Changing an antibody Fv against a Nostocales toxin-antitoxin repressor

The target is the cytotoxic translational repressor of a toxin-antitoxin stability system from Nostocales.

Target sequence: MSYQVQVLSTAVQQIERLNSQVQQQVMKKLEDLASNPIPEGARNLAVGENLYLVVINEYRIVYHIQEQDLLITVTKVAHSQDY

Starting antibody Fv, numbered sequentially along each of VH and VL: VH: EVQLQESGPSLVKPSQTLSLTCSVTGDTSTSIRWSWIRKFPGNKLEYMGYIDYDGNTDYHPSLKSRISITRDTSKNQHYLQLSSVTTEDTATYYCANLGSFYWGEGTLVTVSA VL: DIVLTQSPATLSVTPGDSVSLSCRASQSVSDLLHWYQQKSHESPRLLIKYATTLQSGIPSRFSGSGSGTDFTLSINSVETEDFGMYFCQQGYSDLLTFGGGTKLEIK

This is the structural model for those sequences.
């Protein structure tokens, strides 16, 4: 079962600010989420809202899961120290 | 799925500007950087540079004085211009999105008097 | 610049042989190394991404291993459609680079 992954324009802009190494690691993580949307270590940020966070190095990826549509929407990619 | 197609002249004279267009179709929701790559005779690949969603560019240091990558988002196209070409610029040119591993079909450009 | 050195430059084999292709990076690229196949007059075809992950639609006779500086592409039981050029590419640095390639040809 594979989810479609889309990235909101604000998250695209956040990814663009990252160096190539981190961009590649983020892209790899997004591919993994398509196959396994709630991996070990994922945090549910709001119970009942299907909003999740995963960590890669010093960065956090925030995303929403729509199970009926098999859709993941990435809403934020930010350094852990930026909140 | 994303599809990329290069277009432009296949023959360019020395000292002129090589100009190519990349036309993009399909779902680009995960596409961040749009790149140009060329393959020389003898099978050496060279990354030339990119343009991103916000229009920022970054170029290979050896090409910085001669290269321009631009885009028209309303047409889903991005463009390569390489000025002051010599026969050493003869290559197959590809547009690509290397973050998502999409490549165009490539177009051979010959620089010859 | 991160230099990728591929060896051997040429492999001459008979269909059914198993082969390994090497890519060595001048500094660590973590697992951000990708393998492509390119046949004459075609665009590069992704085989292995992130050192070890087989791309969807690529036959399972292809596999990748390694991390850091030493990487290997393996082809178990070469088929006639496998002849062509093979390139590694690193995505670790802002200046992306490719290896010089290995030509896989029929003996």
């Amino acid at each position: 079962m594979s989810y479609q992954v889309q990235v909101l324009s604000t998250a695209v802009q956040q990814i663009e600010r990252l160096n190539s190494q981190v961009q590649q690691q983020v892209m790899k993580k997004l591919e993994d989420l398509a196959s396994n949307p709630i991996p070990e270590g994922a945090r549910n940020l709001a119970v009942g809202e299907n909003l999740y966070l995963v960590v890669i190095n010093e960065y956090r990826i925030v995303y929403h899961i729509q199970e009926q549509d098999l859709l993941i929407t990435v809403t934020k990619v930010a350094h852990s120290q930026d909140y | 799925e994303v599809q990329l197609q290069e277009s432009g002249p296949s023959l360019v004279k020395p000292s002129q500007t090589l100009s190519l267009t990349c036309s993009v179709t399909g779902d680009t929701s995960t596409s961040i950087r749009w790149s140009w790559i060329r393959k020389f005779p003898g099978n050496k690949l060279e990354y030339m540079g990119y343009i991103d969603y916000d229009g920022n560019t970054d170029y290979h240091p050896s090409l910085k004085s001669r290269i321009s990558i631009t885009r028209d988002t309303s047409k889903n196209q991005h463009y390569l211009q390489l000025s002051s070409v010599t026969t050493e610029d003869t290559a197959t040119y590809y547009c690509a999105n290397l973050g998502s591993f999409y490549w165009g079909e490539g177009t051979l450009v010959t620089v010859s008097a | 610049d991160i230099v990728l050195t591929q060896s051997p430059a040429t492999l001459s084999v008979t269909p059914g042989d198993s082969v390994s292709l090497s890519c060595r990076a001048s500094q660590s690229v973590s697992d951000l190394l990708h393998w492509y196949q390119q046949k004459s007059h075609e665009s590069p075809r992704l085989l292995i991404k992130y050192a070890t992950t087989l791309q969807s639609g690529i036959p399972s006779r292809f596999s990748g291993s390694g991390s850091g500086t030493d990487f290997t592409l393996s082809i178990n039981s070469v088929e006639t459609e496998d002849f062509g050029m093979y390139f590694c590419q690193q995505g670790y640095s802002d200046l992306l680079t490719f290896g010089g390639g290995t030509k896989l040809e029929i003996k």

Every structure and effect described here is computed rather than measured, and comes from comparing how predicted interfaces score.

1. What happens with glutamate in place of VL Lys49, a framework residue that lies against the target's Glu31 and forms a salt bridge with it? The change is predicted to be strongly deleterious, and the starting Fv remains the working design. The mutant cannot be placed on the target with confidence, so its contacts are unknown. The likely cause is the reversal of charge, which removes an attraction and sets one carboxylate opposite another.

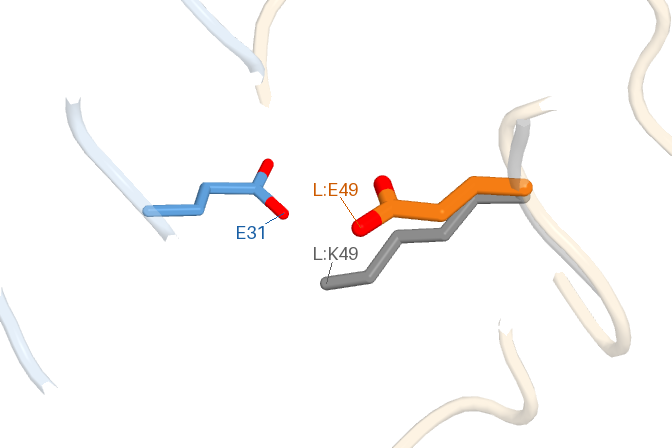
Glutamate in place of VL Lys49, near the target's Glu31, with the old side chain in gray, the new one in orange and the target in blue. Dashes in these pictures mark polar contacts in a single prediction; the description keeps to bonds found in a majority of the models.

2. VL His34, in CDR-L1, makes a hydrogen bond to the target's Gln24; can asparagine take its place? This mutant is inferior by the score and is set aside. No reliable arrangement of the complex emerges. Asparagine can both donate and accept hydrogen bonds, but it is shorter than histidine and may not bring its amide to the spot that the ring reaches.

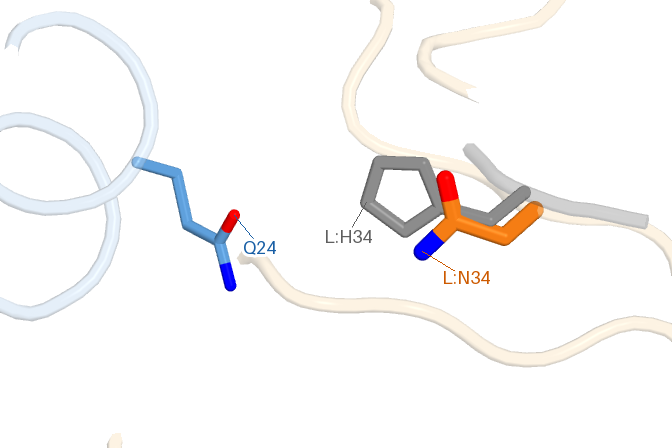
Asparagine in place of VL His34, shown with the target's Gln24.

3. How does the design fare with leucine in place of VH Arg33, the CDR-H1 residue that hydrogen-bonds to the target's Ser20 and Gln23? Leucine is predicted to destabilize the complex greatly, so arginine stays. The binding geometry becomes uncertain. Arginine carries hydrogen-bond donors at the end of a long, flexible arm, and a shorter hydrocarbon side chain probably leaves these polar target residues without a partner.

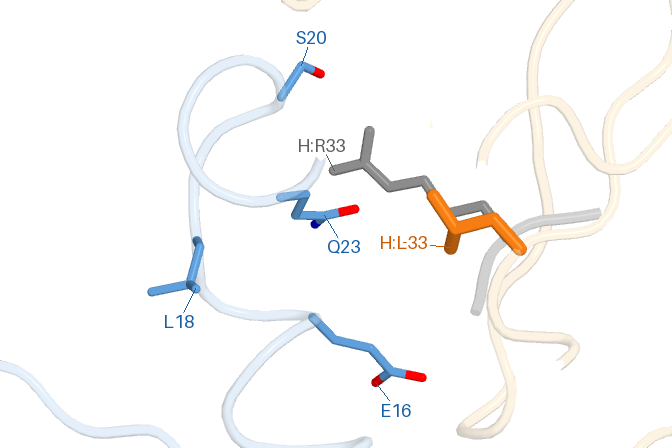
Leucine in place of VH Arg33, with the target's Glu16, Leu18, Ser20 and Gln23.

4. In CDR-L2, VL Tyr50 rests against the target's Lys28; what does threonine do in its place? By the score the mutant is far inferior, and the working design is unchanged. The prediction offers no dependable view of the new interface. Threonine keeps a hydroxyl but gives up the ring, which suggests that the broad aromatic face matters here. Such a face is well suited to lying along the hydrocarbon stem of a lysine.

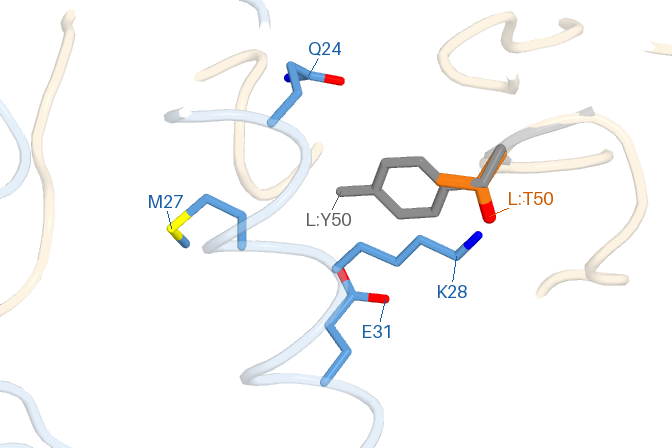
Threonine in place of VL Tyr50, with the target's Gln24, Met27, Lys28 and Glu31.

5. What about phenylalanine in place of VL Tyr92, which sits in CDR-L3, presses against the target's Gln21 and shares a backbone-to-backbone hydrogen bond with it? The change is predicted to be neutral and is not carried forward. Phenylalanine keeps both the packing and the hydrogen bond. The tyrosine hydroxyl thus appears dispensable, as one might expect when the hydrogen bond comes from the main chain.

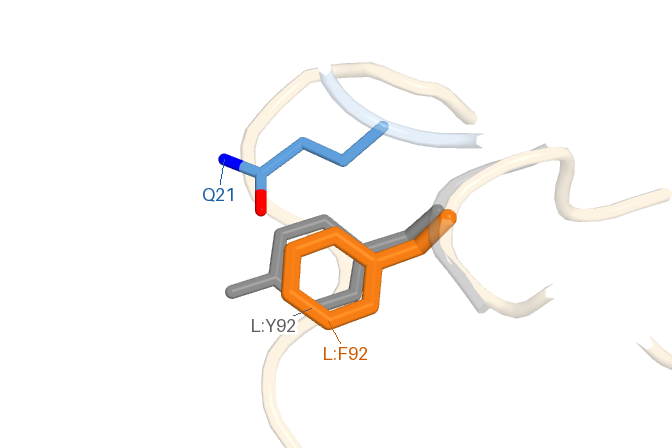
Phenylalanine in place of VL Tyr92, beside the target's Gln21.

6. How does serine do in place of VL Tyr50, the CDR-L2 neighbor of the target's Lys28? The predicted effect is severely deleterious, and tyrosine is retained. As with threonine, the Fv finds no well-defined position on the target. Both results suggest that a hydroxyl on a short side chain cannot stand in for the reach and flat surface of tyrosine.

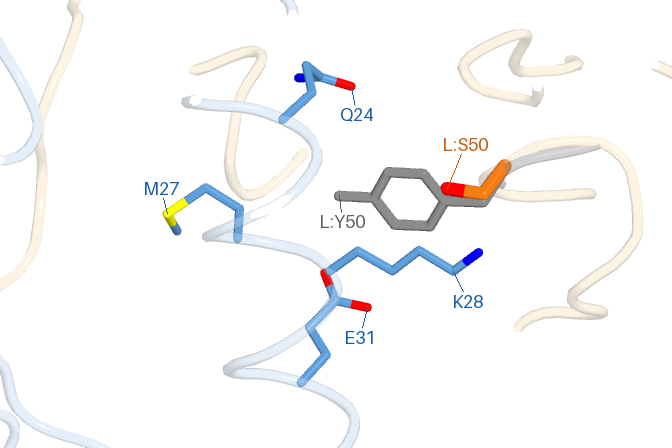
Serine in place of VL Tyr50, with the target's Gln24, Met27, Lys28 and Glu31.

7. Suppose valine goes in place of VL Tyr92, where the old residue meets the target's Gln21 through packing and a main-chain hydrogen bond: what follows? The mutant is superior by the score and becomes the working design. Valine preserves both interactions with Gln21, while elsewhere VH Ile32 loses touch with the target's Glu16. These contacts do not explain the gain. Evidently the ring is not required, and a compact, branched side chain may simply suit the shape of this loop better.

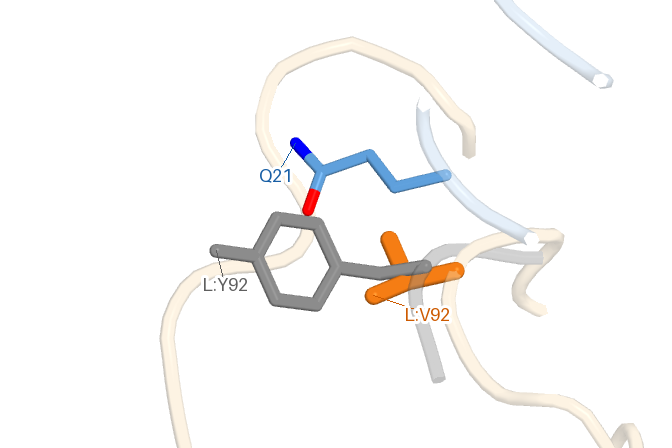
Valine in place of VL Tyr92, beside the target's Gln21.

8. VH Asp52, in CDR-H2, touches the target's Glu16, so that like charges sit close together; what is the effect of phenylalanine in its place? It is predicted to destabilize the complex markedly, and the working design keeps its aspartate. The mutant yields no trustworthy model of the bound state. Any relief from repulsion seems to be outweighed, perhaps because a bulky, nonpolar ring fits poorly beside a carboxylate, or because the aspartate helps to shape its loop.

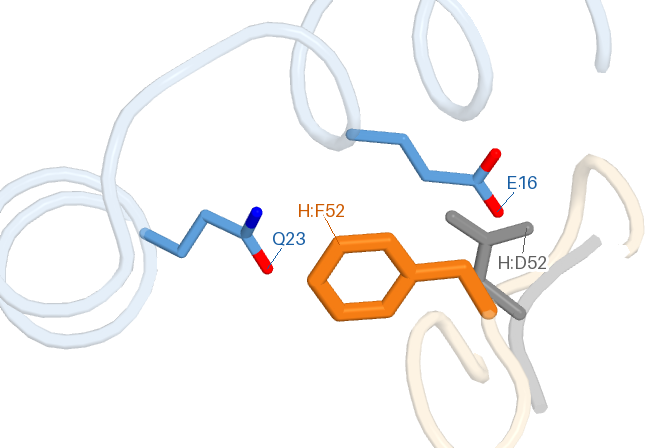
Phenylalanine in place of VH Asp52, with the target's Glu16 and Gln23.

9. Also in CDR-H2, VH Asp54 leans on the target's Gln13 and hydrogen-bonds to it, and it makes a backbone hydrogen bond with Glu16, whose negative charge lies near its own. How does serine fare in its place? The change is predicted to be beneficial and joins VL Val92 in the working design. Serine gives up the contacts with Gln13, keeps the backbone bond with Glu16 and adds another hydrogen bond to that glutamate. A small, neutral donor has replaced a repelling charge, which plausibly more than repays the loss at Gln13.

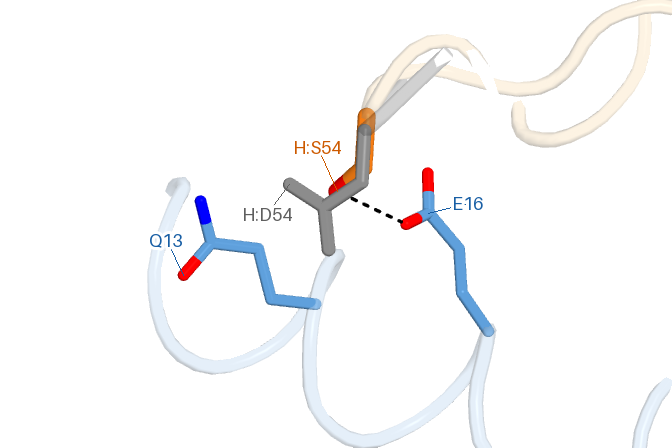
Serine in place of VH Asp54, with the target's Gln13 and Glu16.

10. In the working design, VL Tyr50 lies against the target's Gln24 and Lys28 and hydrogen-bonds to Gln24; can glutamine do this job in its place? The score rates the mutant far inferior, so it is dropped. How it would sit on the target is left unresolved. Glutamine is longer than serine or threonine and can form hydrogen bonds, yet it too falls well short. The feature all of them lack is the aromatic ring, which is probably what this position needs.

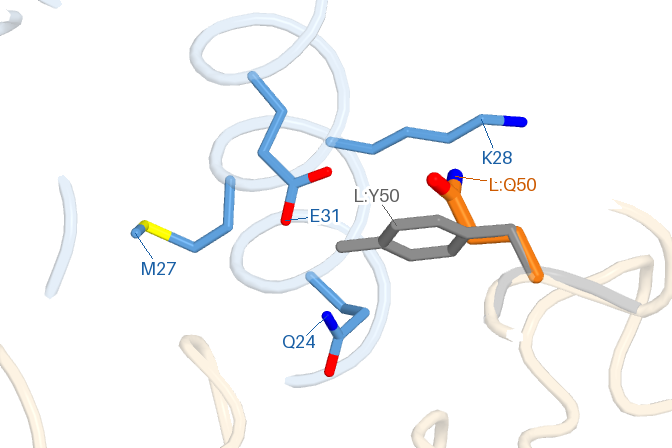
Glutamine in place of VL Tyr50, with the target's Gln24, Met27, Lys28 and Glu31.

11. What comes of aspartate in place of VL Ser93, a CDR-L3 residue that only grazes the target's Ser20? The change is predicted to be deleterious, and serine stays. Aspartate gains a backbone hydrogen bond with Ser20, but VH Arg33 loses its own bond to that residue, and VL Tyr50 loses both its bond and its packing with Gln24. The new charge may shift the Fv enough that the local gain costs more elsewhere than it is worth.

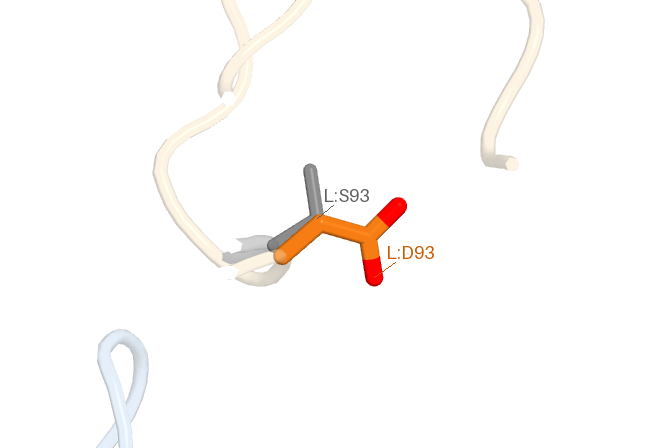
Aspartate in place of VL Ser93, with no target residue near enough to be drawn.

12. VL Asp31, in CDR-L1, forms a salt bridge with the target's Lys28; how does the complex respond to serine in its place? A large destabilization is predicted, and the change is not adopted. The mutant has no clearly determined binding mode. Serine carries no charge to pair with the lysine, which probably accounts for the loss. The same substitution helps at VH position 54, but there the aspartate faces a glutamate, so the value of a charge seems to depend on what lies opposite.

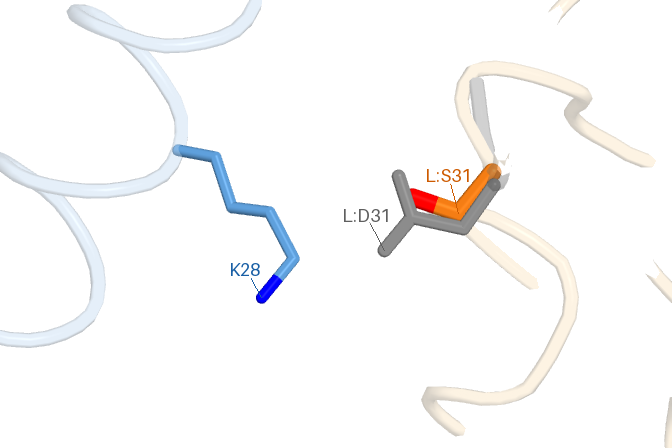
Serine in place of VL Asp31, shown with the target's Lys28.

13. What if isoleucine stands in place of VH Arg33, which in the working design donates a hydrogen bond to the target's Ser20? The mutant proves far inferior by the score, leaving the working design as it is. Its placement on the target is too uncertain to read contacts from. Isoleucine branches differently from leucine but fares similarly, so the trouble is probably the loss of arginine's long, polar, charged side chain rather than the exact shape of the replacement.

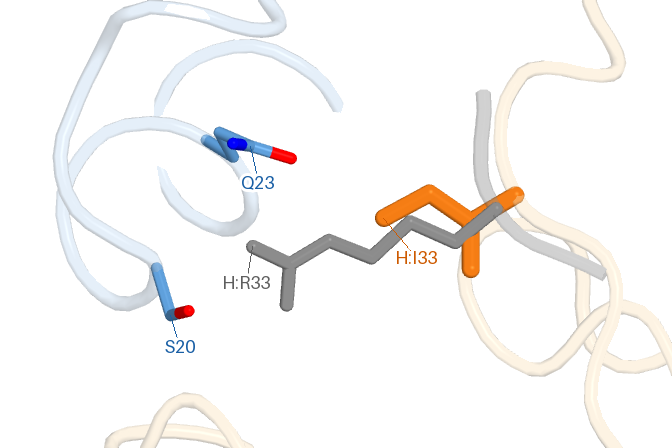
Isoleucine in place of VH Arg33, with the target's Ser20 and Gln23.

14. How about leucine in place of VL Lys49, the framework residue that contacts the target's Glu31 and pairs with its charge? The prediction is again strongly deleterious, and lysine is kept. No convincing complex is modelled. Leucine could supply hydrocarbon surface and, unlike glutamate, brings no repulsion. Together these mutants suggest that the positive charge itself is valuable, even though it comes from outside the CDRs.

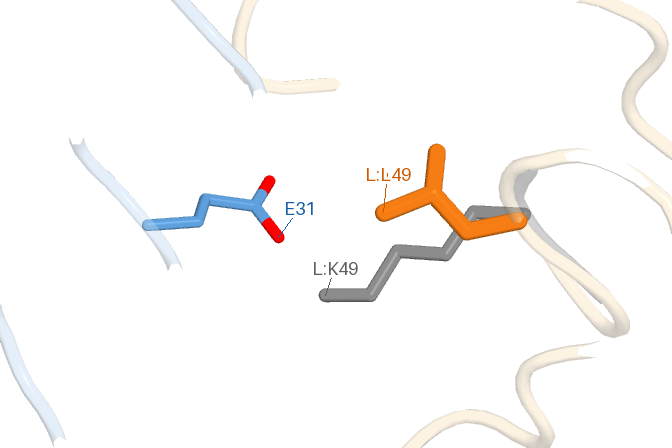
Leucine in place of VL Lys49, near the target's Glu31.

15. In CDR-L3, VL Asp94 hydrogen-bonds to the target's Ser20; what does isoleucine bring in its place? It is predicted to destabilize the complex substantially and is discarded. The mutant's orientation on the target cannot be pinned down. The isoleucine side chain cannot accept a hydrogen bond, and its branched bulk may crowd a polar spot. As at VH position 33, a hydrophobic residue seems a poor match for the surroundings of Ser20.

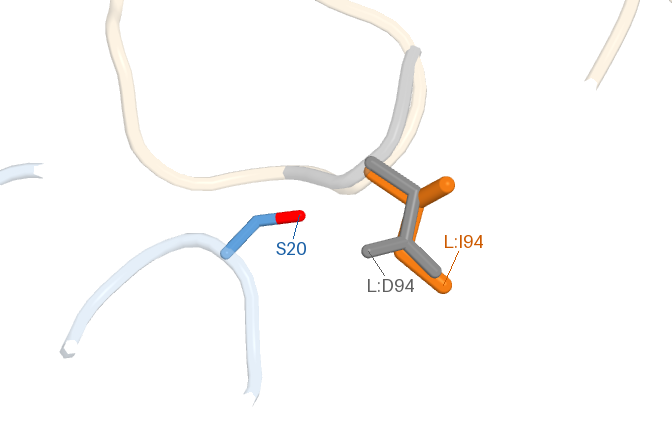
Isoleucine in place of VL Asp94, shown with the target's Ser20.

16. What results from leucine in place of VH Gly99, a CDR-H3 residue that makes only faint contact with the target's Gln24 and Met27? The change is predicted to be highly beneficial and enters the working design. Leucine nestles against the target's Gln23, Gln24 and Met27. Elsewhere, VH Thr30 gains contact with Val7, VH Ile32 regains Glu16, and VL His34 bonds to Gln24 again, while VL Tyr50 lets go of Gln24. Glycine has no side chain, so leucine probably fills vacant space against the methionine and the glutamine stems, helping the Fv settle on this helix.

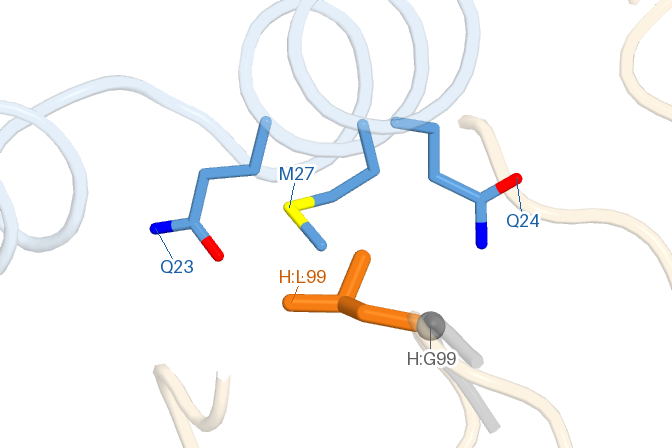
Leucine in place of VH Gly99, with the target's Gln23, Gln24 and Met27.

The best design overall carries valine in place of VL Tyr92, serine in place of VH Asp54 and leucine in place of VH Gly99. It is far superior to the starting Fv by the score, and its interface is predicted with confidence.

Final sequence: VH: EVQLQESGPSLVKPSQTLSLTCSVTGDTSTSIRWSWIRKFPGNKLEYMGYIDYSGNTDYHPSLKSRISITRDTSKNQHYLQLSSVTTEDTATYYCANLLSFYWGEGTLVTVSA VL: DIVLTQSPATLSVTPGDSVSLSCRASQSVSDLLHWYQQKSHESPRLLIKYATTLQSGIPSRFSGSGSGTDFTLSINSVETEDFGMYFCQQGVSDLLTFGGGTKLEIK

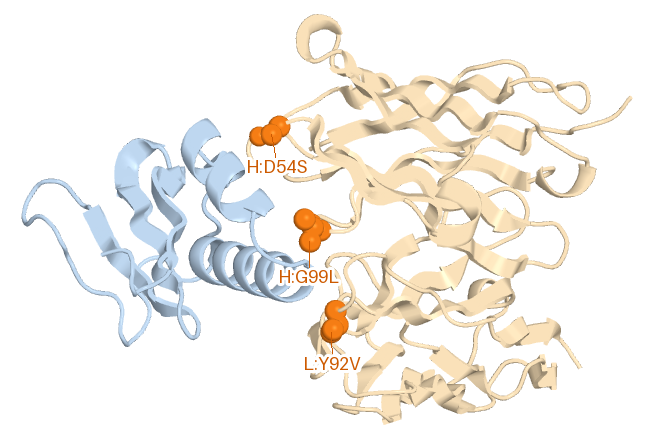
The whole final complex, with the target in pale blue, the Fv in pale orange and the side chains that differ from the start as orange spheres.

What does this target want from a binder? The predictions favor matched charges and an aromatic ring around its Lys28 and Glu31: aspartate at VL 31 and tyrosine at VL 50 for the lysine, and lysine at VL 49 for the glutamate. Near Ser20, Gln23 and Gln24 they favor hydrogen-bonding partners of suitable reach, namely VH Arg33, VL Asp94 and VL His34. They also favor hydrophobic bulk at VH 99 against Met27, a small neutral donor at VH 54 beside Glu16, and compact valine over an aromatic residue at VL 92 beside Gln21. VH Asp27, Ser29, Thr30, Ile32 and Tyr53 cover the target's strand from Gln4 to Val7 and the helix up to Glu16, and VL Leu32 meets Gln21 and Gln24, but their preferences are untested.

The predictions argue against breaking either salt bridge, trading the ring at VL 50 for a smaller polar group, shortening VL His34 to asparagine, and putting hydrophobic residues in place of the polar partners of Ser20. They also disfavor aspartate at VL 93 and phenylalanine at VH 52, even though the first gains a hydrogen bond and the second removes a like charge.